# Designing a minibinder for aspartate 1-decarboxylase

How does a small protein grip a surface made largely of loops and short strands, rich in polar side chains and dotted with charges? Water already suits such a surface, so a binder has to replace the hydrogen bonds it displaces while finding something nonpolar to bury. That is the problem at this site on aspartate 1-decarboxylase.

Target sequence: MRKVVAAKLHGINVTDSDLNYHGSITLDPDHCSEAGILPLEFVEIWNKASGARISTYVIYGERGSRCCVLNGAAARSCQVGDALIICSSAYVEEKQIAEIKPRVLTFNQDNSVRERMFYDAGIKGDGTMTFAVREGTPSSNAQNTLRTGPITESSYGLD

Starting minibinder: SIRRRIRRLKREIKRLQRELKEKREARRQAAIAAGDEELVAAMAAAYGDDGDNTYGNGAGPKNPNIQYRSKEQQEIYRQIFRLMRRLHRLEQ

All structures and binding outcomes here are computed predictions, and none comes from an assay.

The 92-residue binder meets the target mainly through a long loop and the third helix, which follows it. Each design makes substitutions in the running best, initially the starting binder, and is compared with it. Substituted residues always belong to the binder.

## Design 1: Tyr77Ile/Arg78His

Q: In the third helix, Tyr77 rests on target Val80 and Gly81, while Arg78 touches Val80 and forms a salt bridge with target Asp16. How does Tyr77Ile/Arg78His compare with the running best?

A: It is predicted to bind far worse, with no reliable placement on the target, and is dropped. Histidine is shorter than arginine and mostly uncharged, so it probably cannot keep the salt bridge. Isoleucine may also contribute.

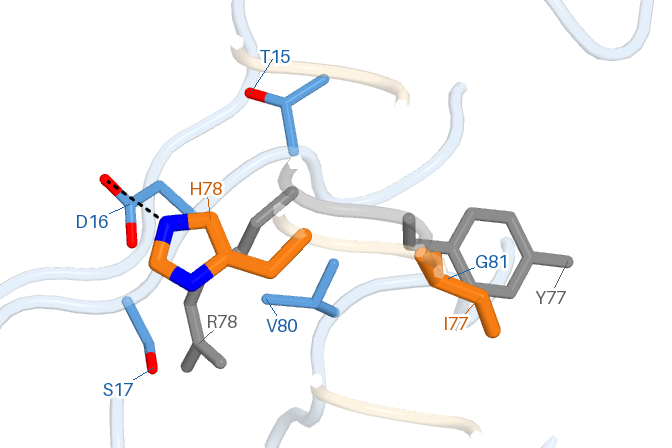
Arg78His and Tyr77Ile near target Asp16, Val80 and Gly81, with old side chains gray, new ones orange and target residues blue. In every panel, a dashed line is a polar contact in that particular model; the description keeps to bonds found in a majority of the models.

## Design 2: Ala59Met/Met84Val

Q: Ala59, in the loop, has no lasting target contact, and Met84, in the third helix, lies against target Asp110. Does Ala59Met/Met84Val weaken or strengthen the association?

A: It weakens the predicted association greatly and is set aside. No dependable complex emerges. Valine may be too short to reach Asp110 and is a poorer helix former, though the loop substitution could matter too.

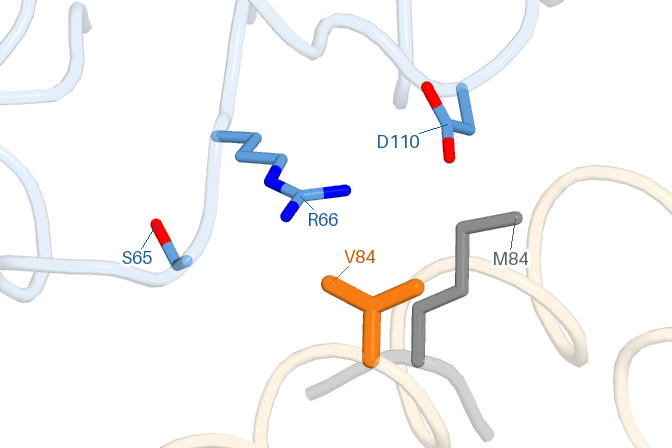
Met84Val with target Ser65, Arg66 and Asp110.

## Design 3: Arg78Asn/His88Leu

Q: Arg78 pairs with target Asp16, and His88, late in the same helix, touches target Gly64. Is Arg78Asn/His88Leu beneficial, detrimental or neutral?

A: Strongly detrimental in the prediction, so the running best stands. The binder's position becomes uncertain. As in design 1, losing arginine's charge and reach is a likely cause, and leucine's own effect cannot be separated from it.

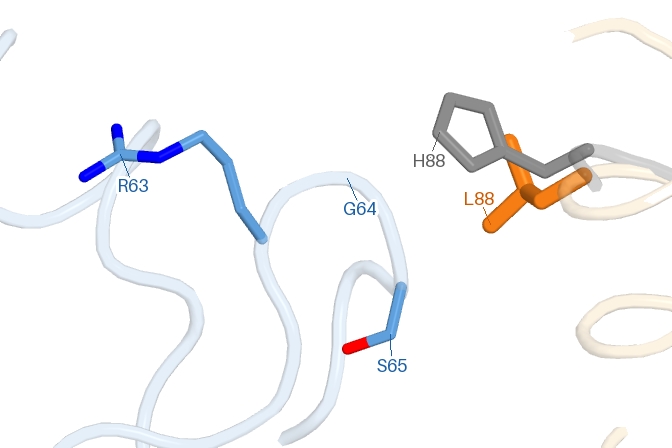
His88Leu beside target Arg63, Gly64 and Ser65, with the designs superimposed.

## Design 4: Arg69Lys/Arg85Phe

Q: Loop residue Arg69 forms a salt bridge with target Asp82 and hydrogen bonds with target Gln79 and the Gly81 backbone. Arg85, in the third helix, lies against target Glu62 and Ser65. After Arg69Lys/Arg85Phe, how well does the binder bind?

A: Better than before, by prediction, and both substitutions enter the running best. Lys69 keeps the salt bridge and its backbone hydrogen bond to Gln79, loses the bond to Gly81 and now touches target Val80. Phe85 covers target Gly64 as well as Glu62 and Ser65. A flat ring plausibly suits the exposed backbone around a glycine, but either substitution could supply the gain.

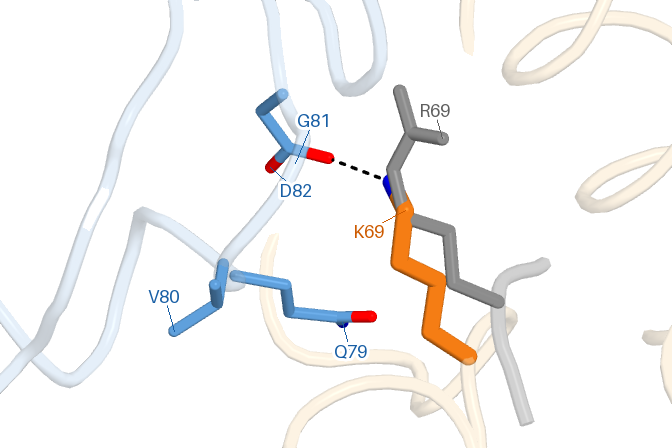
Arg69Lys with target Gln79, Val80, Gly81 and Asp82.

## Design 5: Tyr55Lys/Phe81Gln

Q: Tyr55, in the loop, grazes target Ala49. Phe81, in the third helix, sits on target Asn13, Thr15 and Val80. How does Tyr55Lys/Phe81Gln compare with the running best?

A: Its predicted binding is much worse, with no convincing complex, and it is discarded. Phe81 has the more substantial contacts, so the likelier cause is that flexible, polar glutamine cannot cover the threonine and valine as a ring does.

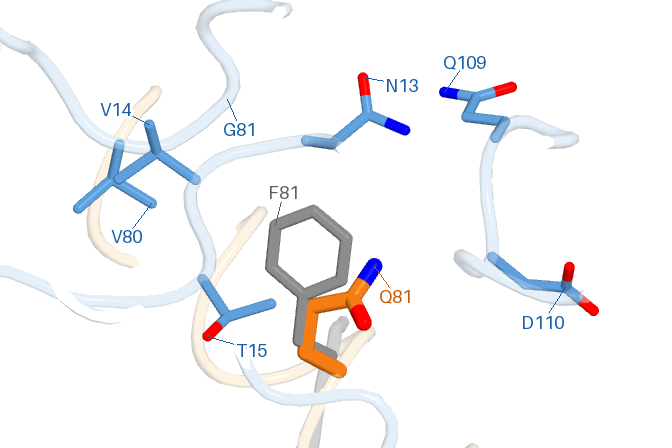
Phe81Gln among target residues including Asn13, Thr15 and Val80.

## Design 6: Arg5Glu/Asp49Glu

Q: Neither Arg5, in the first helix, nor Asp49, in the loop, keeps contact with the target. Does Arg5Glu/Asp49Glu weaken or strengthen the association?

A: It does neither appreciably in the prediction, and the running best stays. Neither glutamate engages the target, which probably explains why even a charge reversal is tolerated.

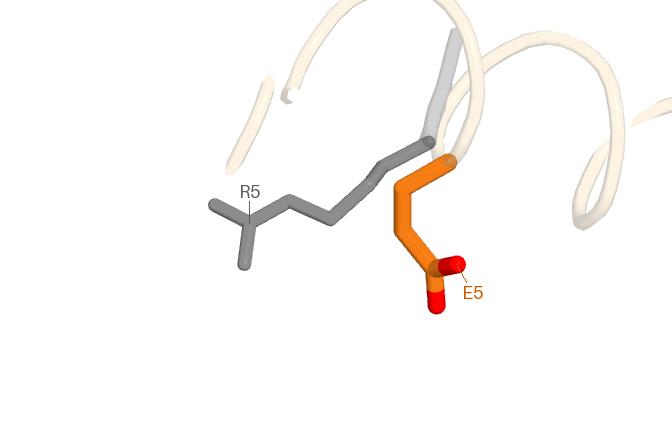
Arg5Glu, with no target residue near enough to draw.

## Design 7: Ile66Lys/Tyr68Asp

Q: In the loop, the backbone of Ile66 hydrogen bonds to target Gln79. Tyr68 nestles against target Ala49, Ser50, Gln79 and Asp82, hydrogen bonding to the last. Which label fits Ile66Lys/Tyr68Asp: beneficial, detrimental or neutral?

A: Detrimental to predicted binding, so it is not kept. Lys66 has no lasting contact, and Asp68 sits close to the like charge of Asp82. The binder's Lys69 leaves target Val80, while its Tyr55 and Gln67 pick up target Gly51 and Gln79, respectively. Those contacts apparently cannot offset the repulsion and the lost packing and hydrogen bonds.

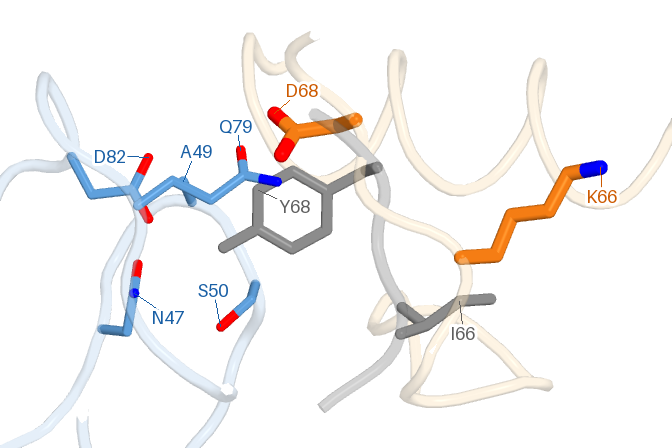
Tyr68Asp and Ile66Lys near target Ala49, Ser50, Gln79 and Asp82.

## Design 8: Asn65His/Lys69Met

Q: Loop residue Asn65 brushes target Arg76, while Lys69 contacts target Gln79, Val80 and Gly81 and pairs with Asp82. After Asn65His/Lys69Met, how well does the binder bind?

A: Probably far less well, as the prediction finds no settled arrangement, and it is dropped. Methionine resembles lysine in length but has no charge to offer Asp82. The bulkier histidine may add to the loss.

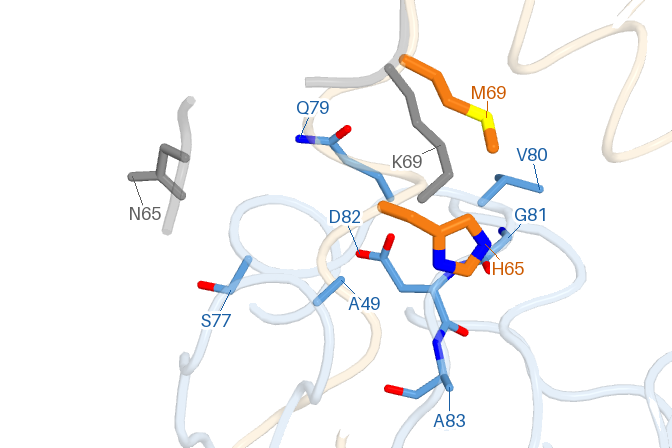
Lys69Met and Asn65His near target Ser77, Gln79 and Asp82, with the designs superimposed.

## Design 9: Tyr68Lys/Arg78Asn

Q: Tyr68 hydrogen bonds to target Asp82 from the loop, and Arg78 pairs with target Asp16 from the third helix. How does Tyr68Lys/Arg78Asn compare with the running best?

A: It is expected to bind far worse, lacks a credible placement and is not kept. Lysine might seem a good partner for Asp82, but it lacks tyrosine's broad face. Since the Asp16 salt bridge is removed too, this says little about lysine alone.

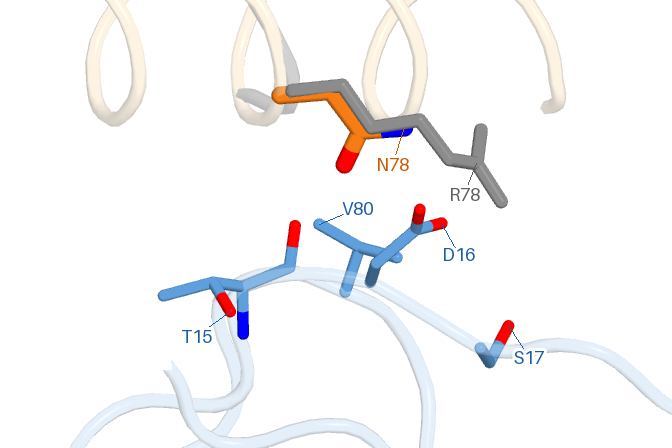
Arg78Asn near target Thr15, Asp16, Ser17 and Val80, with the designs superimposed.

## Design 10: Gln67Arg/His88Asn

Q: Gln67, in the loop, skims target Gln79, and His88 now leans on and hydrogen bonds to target Arg66. Does Gln67Arg/His88Asn weaken or strengthen the association?

A: Neither, as predicted binding is about the same, and the running best is unchanged. Arg67 still only skims Gln79. Asn88 keeps the Arg66 contacts and adds a hydrogen bond to the target Gly64 backbone, so it seems an adequate polar stand-in. The binder's loop also gains contacts with target Ser50 and Ser77, to no clear benefit.

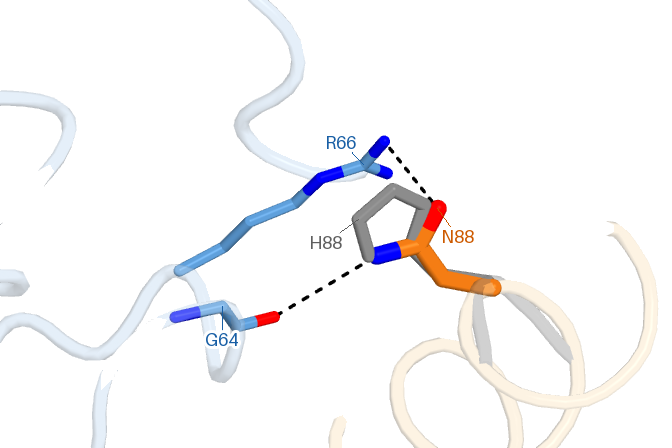
His88Asn with target Gly64 and Arg66.

## Design 11: Gln74Asn/Met84Asp

Q: In the third helix, Gln74 lies on target Gln79 and Val80 and hydrogen bonds to the Val80 backbone. Met84 touches target Asp110. Is Gln74Asn/Met84Asp beneficial, detrimental or neutral?

A: Severely detrimental in the prediction, with no trustworthy complex, so it is discarded. Asparagine may fall short of the backbone that glutamine reaches, and Asp84 would bring negative charge toward Asp110. Either could be responsible.

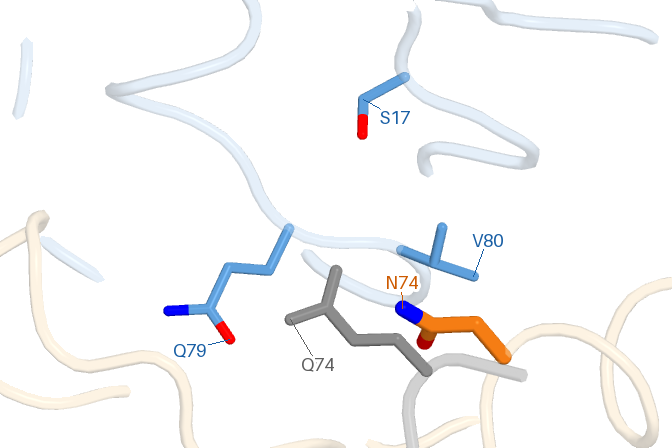
Gln74Asn near target Ser17, Gln79 and Val80.

## Design 12: Tyr77Leu/Met84Trp

Q: Tyr77 covers target Val80 and Gly81, and Met84, two helical turns along, meets target Asp110. After Tyr77Leu/Met84Trp, how well does the binder bind?

A: Predicted binding improves, and both substitutions are carried forward. Leu77 keeps only the Val80 contact, while Trp84 spreads across target Gln109 and Asp110. The binder's Lys69 gains a hydrogen bond to the Val80 backbone, and its His88 touches target Gly64. A large side chain at 84 fits the losses seen with valine and aspartate, though leucine may share the credit.

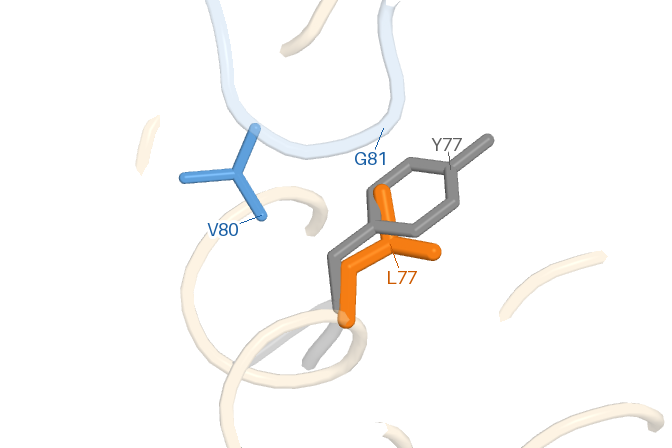
Tyr77Leu beside target Val80 and Gly81.

## Design 13: Ile6Arg/Ala59Lys

Q: Ile6, in the first helix, and Ala59, in the loop, have no persistent target contacts. How does Ile6Arg/Ala59Lys compare with the running best?

A: It is predicted to bind comparably and is not adopted. Neither new side chain settles on the target, which probably explains the result. Small gains elsewhere, binder Lys69 against target Gln79 and binder Arg78 against target Asp16, make no evident difference.

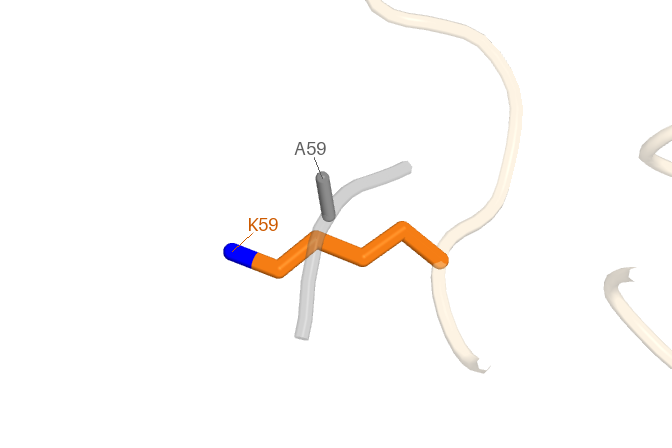
Ala59Lys, with no target residue within drawing range.

## Design 14: Asn65Leu/Leu77Ala

Q: Loop residue Asn65 lightly touches target Arg76 and Ser77, and the binder's Leu77 rests on target Val80. Does Asn65Leu/Leu77Ala weaken or strengthen the association?

A: It sharply weakens the predicted association, leaving the placement unresolved, and is dropped. Alanine is probably too small to cover Val80. Asn65 may matter too, since design 8 also replaces it and fares badly, but neither design isolates it.

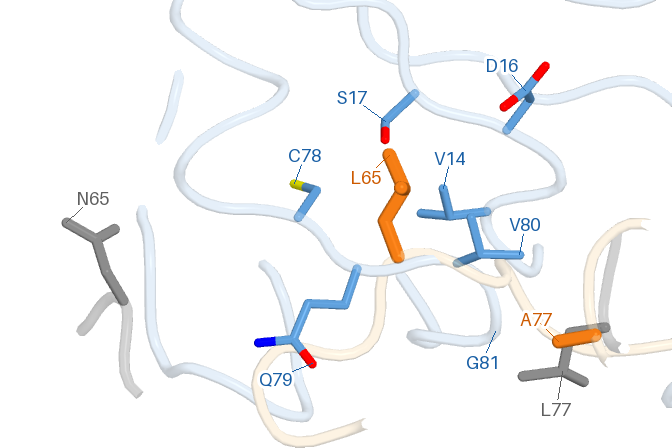
Asn65Leu and Leu77Ala near target Gln79, Val80 and Gly81, with the designs superimposed.

## Design 15: Lys69Glu/Arg78Gln

Q: Lys69, in the loop, and Arg78, in the third helix, form salt bridges with target Asp82 and Asp16, respectively. Is Lys69Glu/Arg78Gln beneficial, detrimental or neutral?

A: Heavily detrimental by prediction, with no well-defined complex, so the running best stands. Glutamate would repel Asp82, and glutamine has no charge for Asp16. Losing both salt bridges is the likely explanation.

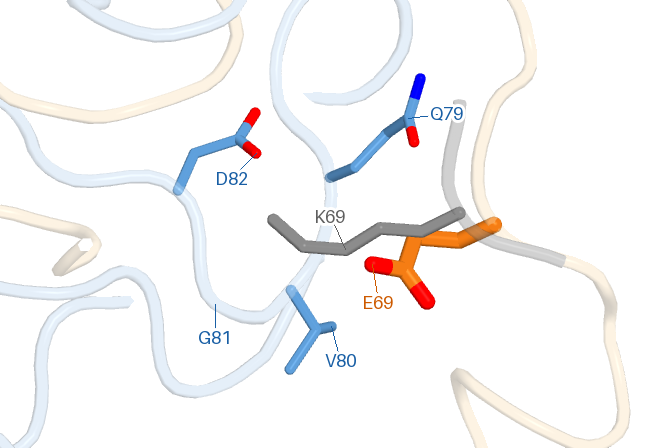
Lys69Glu with target Gln79, Val80, Gly81 and Asp82.

## Design 16: Arg27Tyr/Ala59Lys

Q: Arg27, in the first helix, and Ala59, in the loop, both lack sustained target contact. After Arg27Tyr/Ala59Lys, how well does the binder bind?

A: Better than before in the prediction, and it becomes the running best. Tyr27 stays off the target, Lys59 just grazes target Gly51, and binder Lys69 loses its packing against target Val80 and Gly81. The contacts do not explain the gain. Ala59Lys brings no clear benefit in design 13, which hints at Tyr27 or the combination, but Tyr27 is never tried alone.

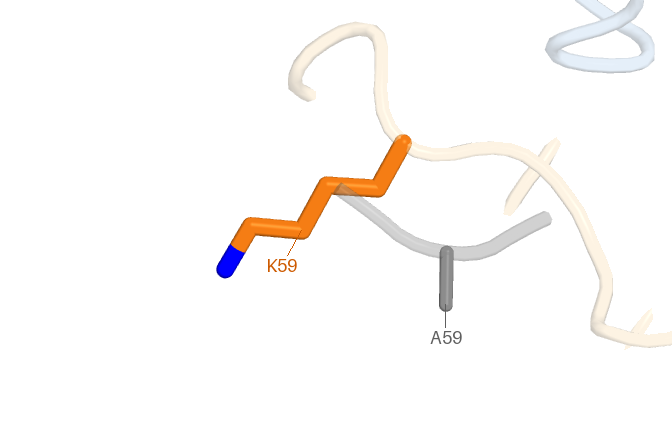
Ala59Lys with the designs superimposed and no target residue near enough to draw.

## The overall best

Design 16 is the overall best, carrying Arg27Tyr/Ala59Lys/Arg69Lys/Tyr77Leu/Met84Trp/Arg85Phe. It is predicted to bind far better than the starting binder, and its interface is modelled with confidence.

Final sequence: SIRRRIRRLKREIKRLQRELKEKREAYRQAAIAAGDEELVAAMAAAYGDDGDNTYGNGKGPKNPNIQYKSKEQQEILRQIFRLWFRLHRLEQ

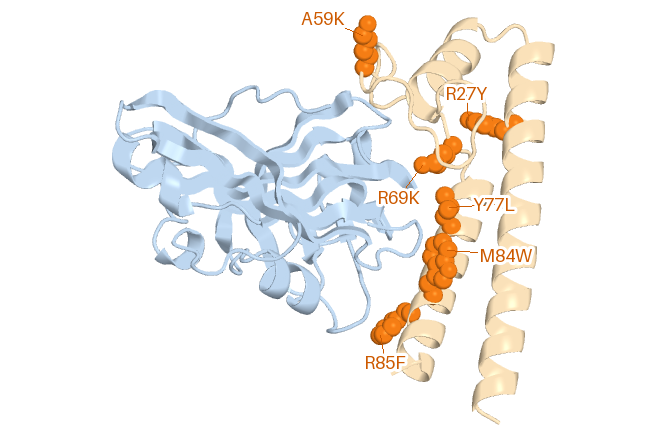
The whole final complex, with the target pale blue, the binder pale orange and side chains that differ from the start as orange spheres.

## What this target wants

Every substitution is tried in a pair, so the lessons for single positions are inferences.

The predictions favor positive charges facing the target's aspartates: arginine at binder position 78 for Asp16, and lysine or arginine at 69 for Asp82. Every design that removes either charge is predicted to bind far worse.

They also favor substantial nonpolar side chains along the third helix. Binder Leu77 and Phe81 cover target Val80, Trp84 lies across target Gln109 and Asp110, and Phe85 rests on the target loop around Gly64.

Hydrogen bonds complete the modelled interface. Binder Tyr68 bonds to target Asp82 and the Ser50 backbone, binder Gln74 to the target Val80 backbone, and binder Asn65 to target Ser77. The binder backbone at 66 and 69 holds target Gln79, and either histidine or asparagine at 88 can serve target Arg66.

The predictions argue against acidic residues at binder positions 68, 69 and 84, shortening Gln74, small side chains at 77 or 84, and giving up the rings at 68 and 81. The positions tried in the first helix, away from the target, appear much more forgiving.